An arginine in a strand of CS7.4, a target protein from Roseomonas, lay ringed by side chains of a 93-residue minibinder. The site around it mixed charged residues with a methionine and several aromatic rings. All structures and binding effects described here were predicted, and none was measured.

Target sequence: MERLTGRVIWYQPAKSYGFIQADDGGPDVMVHVTALRAAGLEGLEKGQRLSFAVEDRGGRRGAVAIRVAEGGAER

Starting binder sequence: MSKKFRELLKFIQEGMVEYFKHRYPKEAEKYLKELESPENKRFILRLARLVFKRDPKAAVRIKKKTKSPIQKKIANFIILVDYYLEIMEKLNQ

This is the structural model for those sequences.
Amino acid sequence: MERLTGRVIWYQPAKSYGFIQADDGGPDVMVHVTALRAAGLEGLEKGQRLSFAVEDRGGRRGAVAIRVAEGGAER
Amino acid sequence: MSKKFRELLKFIQEGMVEYFKHRYPKEAEKYLKELESPENKRFILRLARLVFKRDPKAAVRIKKKTKSPIQKKIANFIILVDYYLEIMEKLNQ
């Protein structure tokens, strides 16, 4: 599974989802609260740097296996 | 137009305003005005119908064929909404 880095564009706790702008220049990546809970996170802040694995379902990209990262890719 | 479809369309329209504001903050006023054009309103409605039918493959094909930069941005958002709705449906089963 491909891993990317990116930054949080927006996360809406009331709707349990948000978006990540990935560093690969591809389509934005959806993040759902279930992936945050699996990573032990309660929410995200705009601009926060993440590393994540990408689930790509026919051009729809979702983030899983999320980790907080600073300034670049996480191993 | 059914009540469920009107609710989906409202969710998409309100979410799109917020998405453009956060994703393209410097251009947001310009893009939000472009979204009001009849051409782009028809495009949004077309994609919203595909999301209502749960046909994301058709929506992705339309995105790939569209040459309008604003319509590609519209499609990118609506396709993400479809994925979000797929996840929410699985959680409710």
């Amino acid at each position: 599974m491909e891993r990317l880095t990116g930054r949080v564009i927006w996360y809406q706790p009331a709707k349990s989802y948000g978006f990540i702008q990935a560093d690969d220049g591809g389509p934005d990546v959806m993040v759902h609260v279930t992936a945050l809970r699996a990573a032990g996170l309660e929410g995200l802040e705009k601009g926060q740097r993440l590393s994540f694995a990408v689930e790509d379902r026919g051009g729809r990209r979702g983030a899983v296996a999320i980790r907080v990262a600073e300034g670049g890719a996480e191993r | 137009m059914s009540k469920k479809f009107r609710e989906l369309l409202k969710f998409i329209q309100e979410g799109m305003v917020e998405y453009f504001k956060h994703r393209y903050p410097k251009e947001a006023e310009k893009y939000l005005k472009e979204l009001e054009s009849p051409e782009n309103k028809r495009f949004i409605l077309r994609l919203a119908r595909l999301v209502f039918k749960r046909d994301p493959k058709a929506a992705v094909r339309i995105k790939k064929k569209t040459k309008s930069p604003i319509q590609k941005k519209i499609a990118n958002f609506i396709i993400l909404v479809d994925y979000y709705l797929e996840i929410m449906e699985k959680l409710n089963q």

That arginine was R60. The binder approached the site mainly through helices 1 and 5, with helix 4 alongside. Each trial applied one or more replacements to the best binder so far, called the baseline, and was judged against it.

The first trial made Y83L in helix 5, where the tyrosine lay against target M30, R57, R60, R61 and G62 and hydrogen-bonded to E55. Predicted binding was enhanced, and the mutant became the baseline. Leucine stayed on M30 and R60, while binder L80 also reached R60. The smaller side chain may have let the helix settle more comfortably, outweighing the lost hydrogen bond.

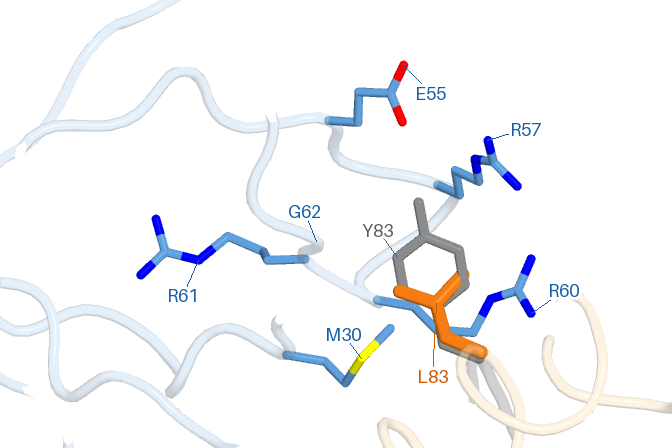
Y83L, with the old side chain in gray, the new one in orange, and target M30, E55, R57, R60, R61 and G62 in blue. Dashes in these pictures mark polar contacts in a single prediction; a bond that most other predictions lack is treated as absent in the text.

The second trial, L80Y, replaced a helix 5 leucine that touched target F19, D28, M30 and R60. With tyrosine introduced, modelled binding was looser, so leucine stayed. The tyrosine hydrogen-bonded to the target backbone at D28 and R61, and binder E14 gained a salt bridge with target K15. These gains perhaps failed to repay the cost of burying a larger, more polar group.

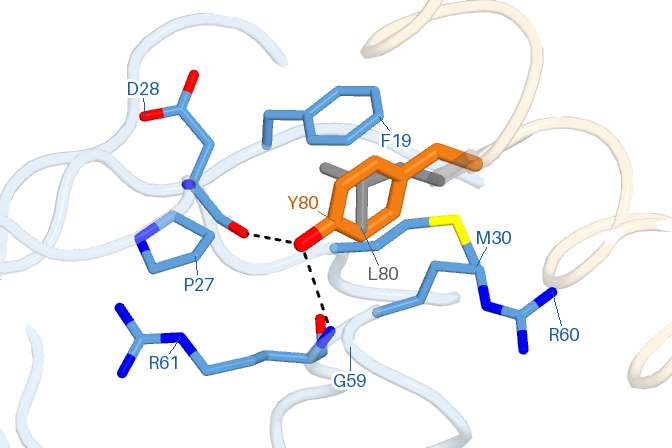
L80Y among target F19, D28, M30, R60 and R61.

In the third trial, Y19R changed a helix 1 tyrosine that rested on target F19 and hydrogen-bonded to D28. The variant showed greatly reduced predicted binding and was dropped. Arginine formed a salt bridge with D28 but left F19, suggesting that charge pairing could not stand in for the aromatic contact.

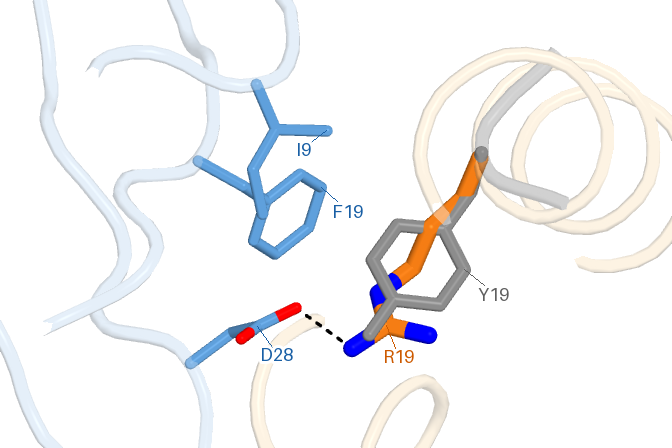
Y19R beside target I9, F19 and D28.

The fourth trial, E18W, altered a helix 1 glutamate lying against target W10. Computed affinity was lower than that of the baseline, which stood. Tryptophan also touched W10, and binder D82 gained packing against target R60, but binder H22 lost its contact with target I9. The bulky ring may have disturbed the neighbouring turn of helix.

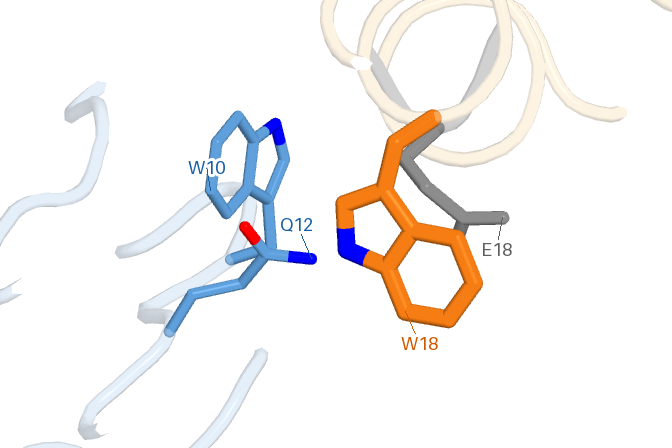
E18W with target W10 and Q12.

The fifth trial made M88E in helix 5, where methionine leaned on target H32. The mutant's predicted binding was enhanced, and the replacement was kept. Glutamate formed a hydrogen bond to H32. A histidine ring can donate such a bond to a carboxylate, and this polar pairing probably suited it better than nonpolar contact alone.

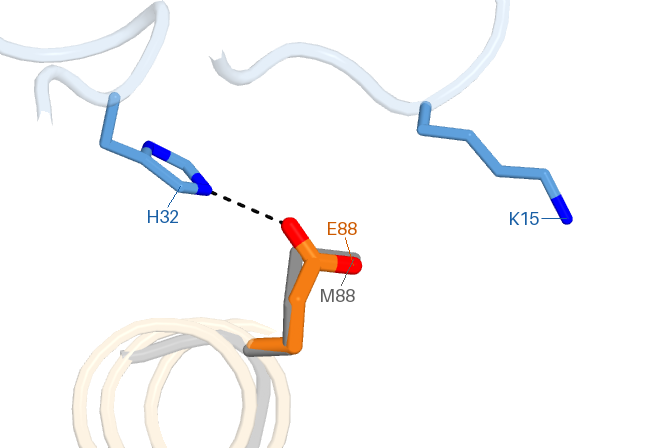
M88E near target K15 and H32.

The sixth trial combined F77L, L83V and Y84M in helix 5. Binder F77 had touched target F19, and L83 had touched M30 and R60. Binder Y84 had lain against target Y17, M30 and H32 while hydrogen-bonding to the K15 backbone. Introducing all three gave looser modelled binding, and none was retained. L77 and V83 kept their partners, but M84 lost H32 and the hydrogen bond. New packing by binder V60, I87 and E88 apparently did not compensate. Losing the tyrosine was a plausible cause, although the trial did not isolate it.

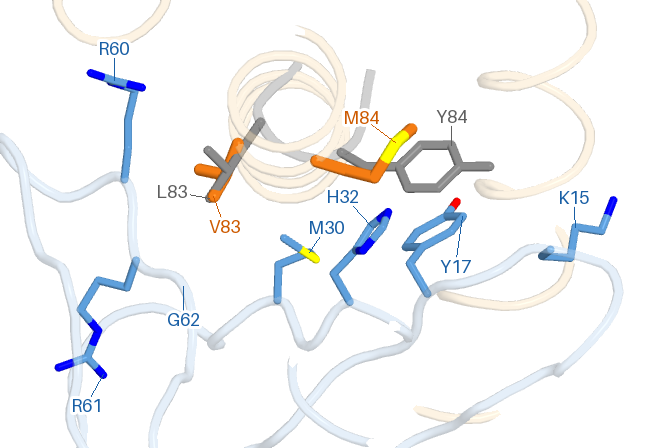
L83V and Y84M with target K15, Y17, M30, H32 and R60.

The seventh trial, K63R, concerned a helix 4 lysine that only grazed target P27. The variant showed essentially unchanged predicted binding, and the baseline stood. Arginine reached the backbone of target G59 with a hydrogen bond, whose benefit may have been offset by restraining a flexible side chain.

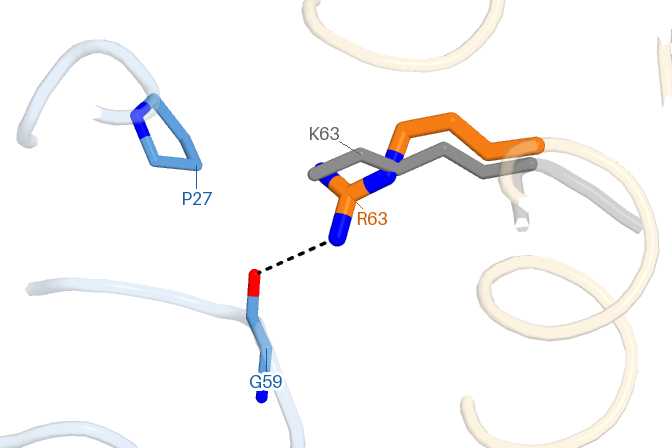
K63R beside target P27 and G59.

The eighth trial made K90E in helix 5, where lysine sat close to the similarly charged target R57. Computed affinity was higher than the baseline's, and E90 was carried forward. It formed a salt bridge with R57, against which binder L83 now also rested. Turning repulsion into attraction was the likely source of the gain.

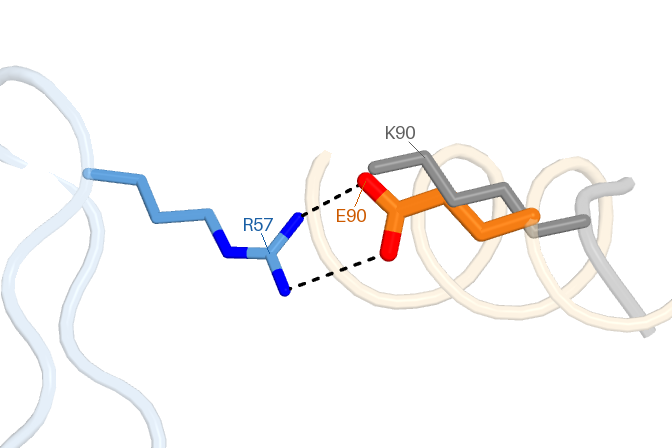
K90E facing target R57.

The ninth trial, L83Y, restored the original tyrosine where leucine now touched target M30, R57, R60 and R61. Predicted binding was diminished in this mutant, so leucine remained. Tyrosine recovered target G62 and the hydrogen bond to E55, but binder L80 lost target M30. As in the first trial, the large ring seemed to make its contacts at a neighbour's expense.

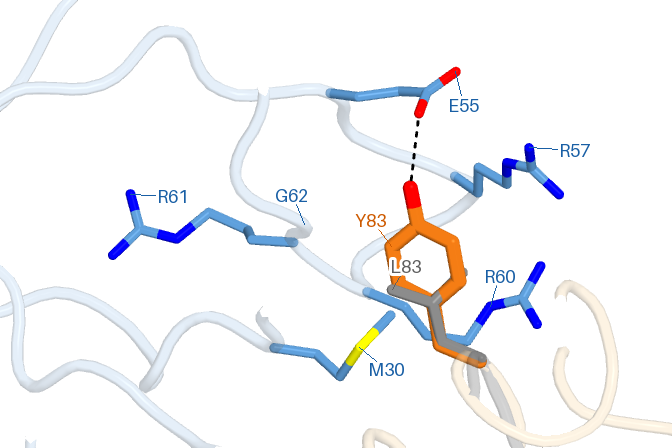
L83Y among target M30, E55, R57, R60, R61 and G62.

The tenth trial joined F11V and R23H in helix 1 with L83Q. Binder F11 had touched target K15 and Y17, while R23 had lain along I9, Q21 and D28, forming a salt bridge with the aspartate. L83 had met M30 and the nearby arginines. With these replacements introduced, expected binding was far looser, and the set was discarded. No bound arrangement could be modelled reliably, leaving no new contacts to interpret. Removing a positive charge while weakening nonpolar packing may have been too much, but the blame could not be apportioned.

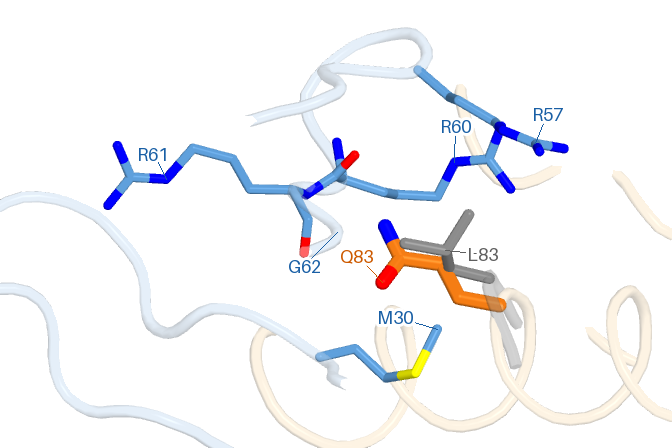
L83Q laid onto the earlier design's pose, with target M30, R57, R60, R61 and G62.

The eleventh trial brought together P25G in a loop and A59L and K63R in helix 4. Neither P25 nor A59 had consistently touched the target, and K63 had only brushed target P27. The variant showed improved predicted binding and became the baseline. Binder G25 and L59 made no lasting target contact, R63 hydrogen-bonded to the backbone of target G59, and binder L80 gained target V29. Since K63R alone had been neutral on an earlier baseline, its companions may have helped by adjusting the binder's own structure, though the contacts did not establish this.

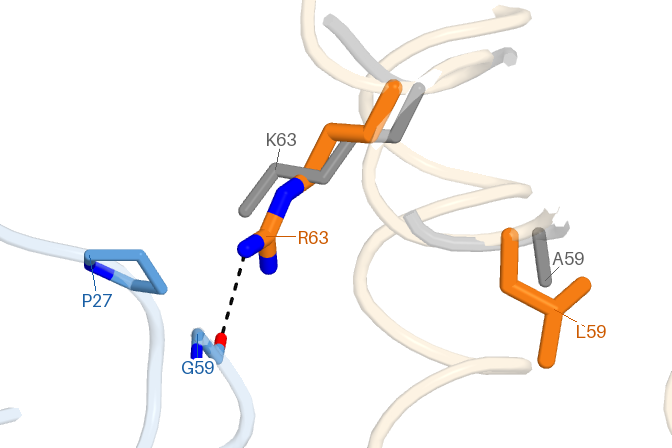
K63R and A59L near target P27 and G59.

The twelfth trial, F11D, replaced the helix 1 ring then resting on target Y17. Computed affinity was similar to the baseline's, and phenylalanine stayed. Aspartate gave up Y17 and made only glancing contact with target K15, which suggested that the ring had contributed little.

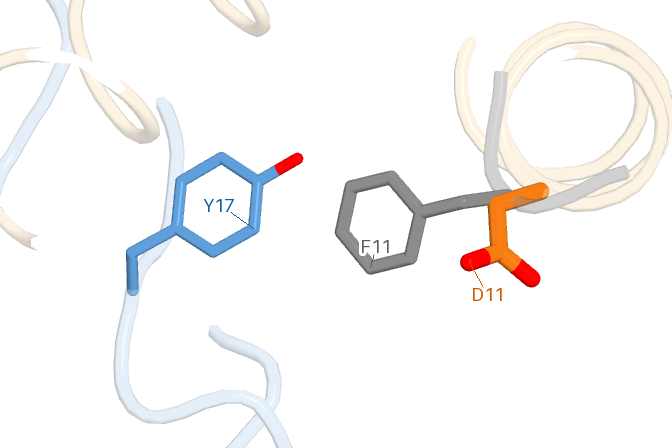
F11D beside target Y17.

The thirteenth trial made F77Y, at the helix 5 phenylalanine touching target F19. The mutant's predicted binding was preserved, and the baseline did not change. Tyrosine met F19 too, so the added hydroxyl appeared to be tolerated without offering an advantage.

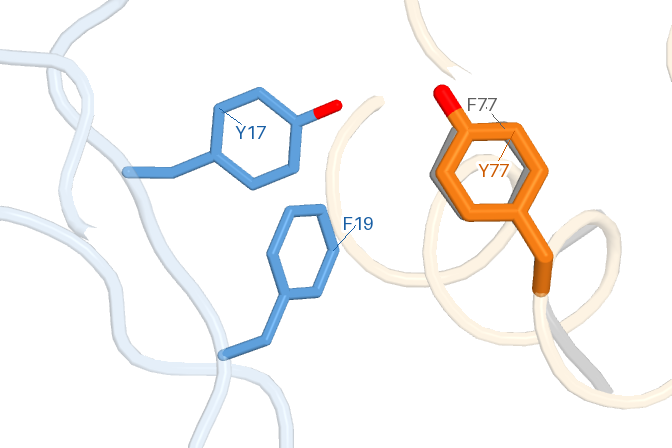
F77Y with target Y17 and F19.

The fourteenth trial, Y19Q, returned to the tyrosine linking target F19 and D28. Introducing glutamine loosened modelled binding, and it was rejected. Glutamine touched target I9 and F19 and hydrogen-bonded to W10 and D28, while binder L80 lost target V29. Together with Y19R, this pointed to the value of an aromatic ring. Glutamine kept some contact with F19, perhaps explaining its milder penalty.

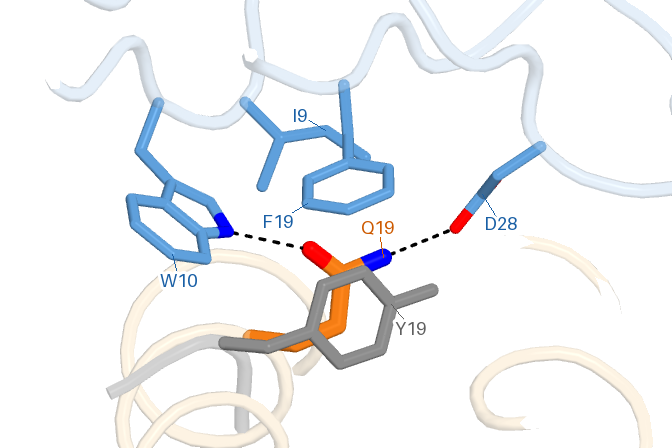
Y19Q among target I9, W10, F19 and D28.

In the fifteenth trial, P56N changed a helix 4 proline that flanked target R60. The variant showed practically unchanged predicted binding and was not adopted. Asparagine also lay against R60, so the contact did not seem to require proline's ring.

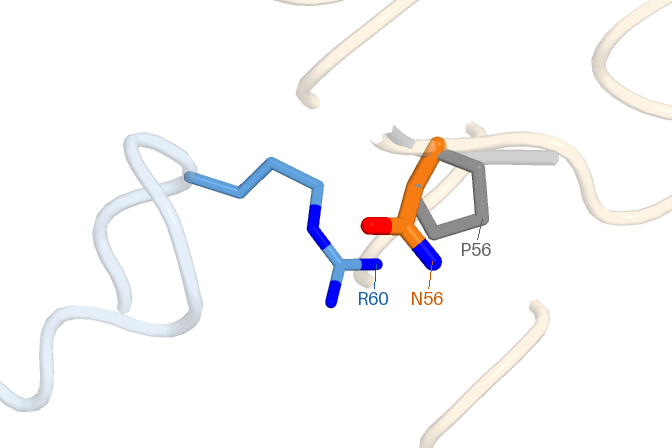
P56N beside target R60.

The sixteenth trial, E18P, revisited the glutamate against target W10. Computed affinity was similar to that of the baseline, which was retained. Proline maintained the W10 contact despite its tendency to distort helices. Set beside E18W, this suggested that avoiding bulk mattered more here than keeping the charge.

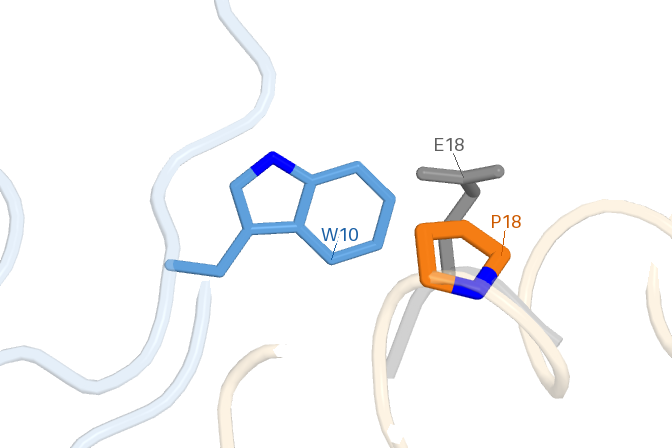
E18P next to target W10.

The seventeenth trial made N76F in helix 5, where asparagine scarcely reached target P27. Predicted binding was sharply diminished, and the mutant was set aside. Phenylalanine pressed against target P27 and D28, but binder L80 lost D28 and V29, and binder R63 lost its hydrogen bond to target G59. The ring probably acted as a wedge, separating surfaces that had fitted together.

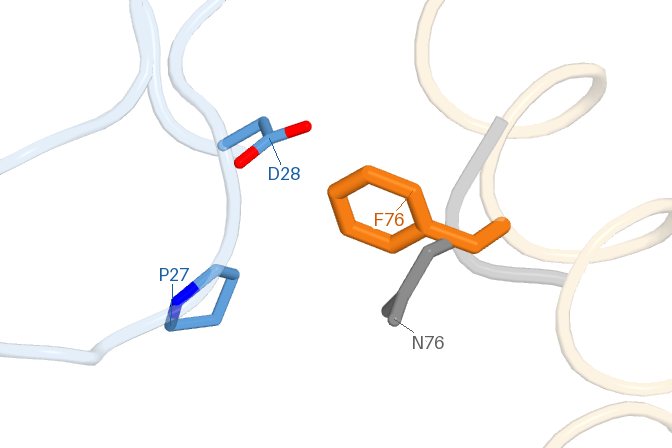
N76F with target P27 and D28.

The eighteenth trial, R23K, replaced the helix 1 arginine that lay along target I9 and Q21 and paired with D28. With lysine introduced, modelled binding held steady, and arginine was left in place. Lysine retained I9 and the D28 salt bridge but lost Q21, while binder H22 now hydrogen-bonded to target K46 through its backbone. The positive charge seemed more important than the exact shape carrying it.

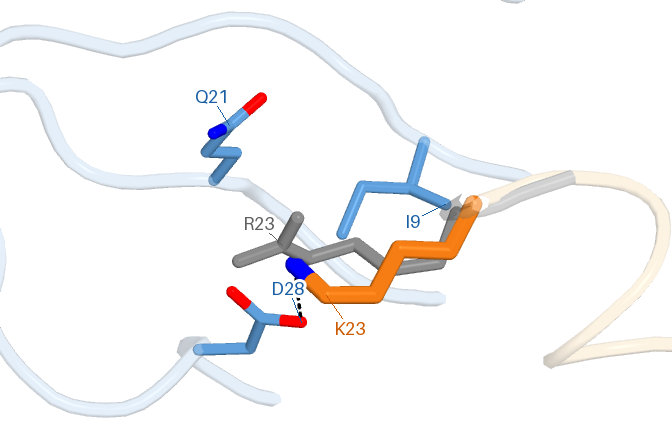
R23K among target I9, Q21 and D28.

The best design overall came from the eleventh trial and carried P25G, A59L, K63R, Y83L, M88E and K90E. Its predicted binding was far better than that of the starting binder, and its interface was modelled with confidence.

Final binder sequence: MSKKFRELLKFIQEGMVEYFKHRYGKEAEKYLKELESPENKRFILRLARLVFKRDPKALVRIRKKTKSPIQKKIANFIILVDLYLEIEEELNQ

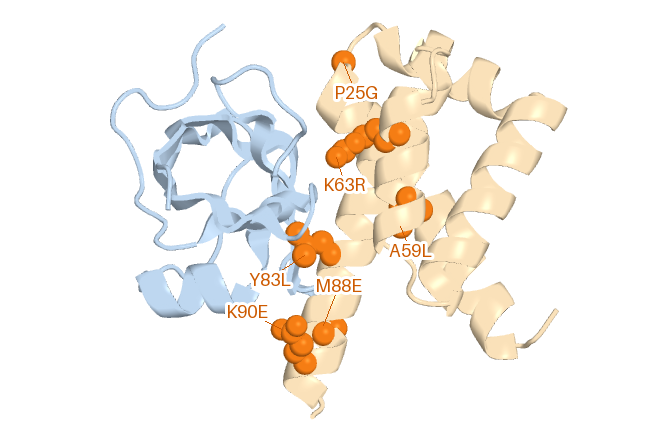
The whole final complex, with the target in pale blue, the binder in pale orange and the side chains that differ from the start as orange spheres.

Taken together, the predictions favored a binder that covered target F19 and M30 closely and complemented the polar residues around them. On helix 1, this meant tyrosine at position 19, engaging both target F19 and D28, and arginine or lysine at 23 to pair with D28. On helix 5, leucine was preferred to tyrosine at 80 and 83, and tyrosine at 84 was probably worth keeping. Glutamate was favored at 88, for target H32, and at 90, where it joined binder D82 and E86 in an acidic face opposite target R57 and R60. Binder G25, L59 and R63 were favored only as a group, while positions 11, 56 and 77 tolerated the single replacements tried. The predictions argued against a positive charge at 90, loss of the ring at 19, and large aromatic side chains at 18, 76, 80 or 83, even where these added contacts of their own.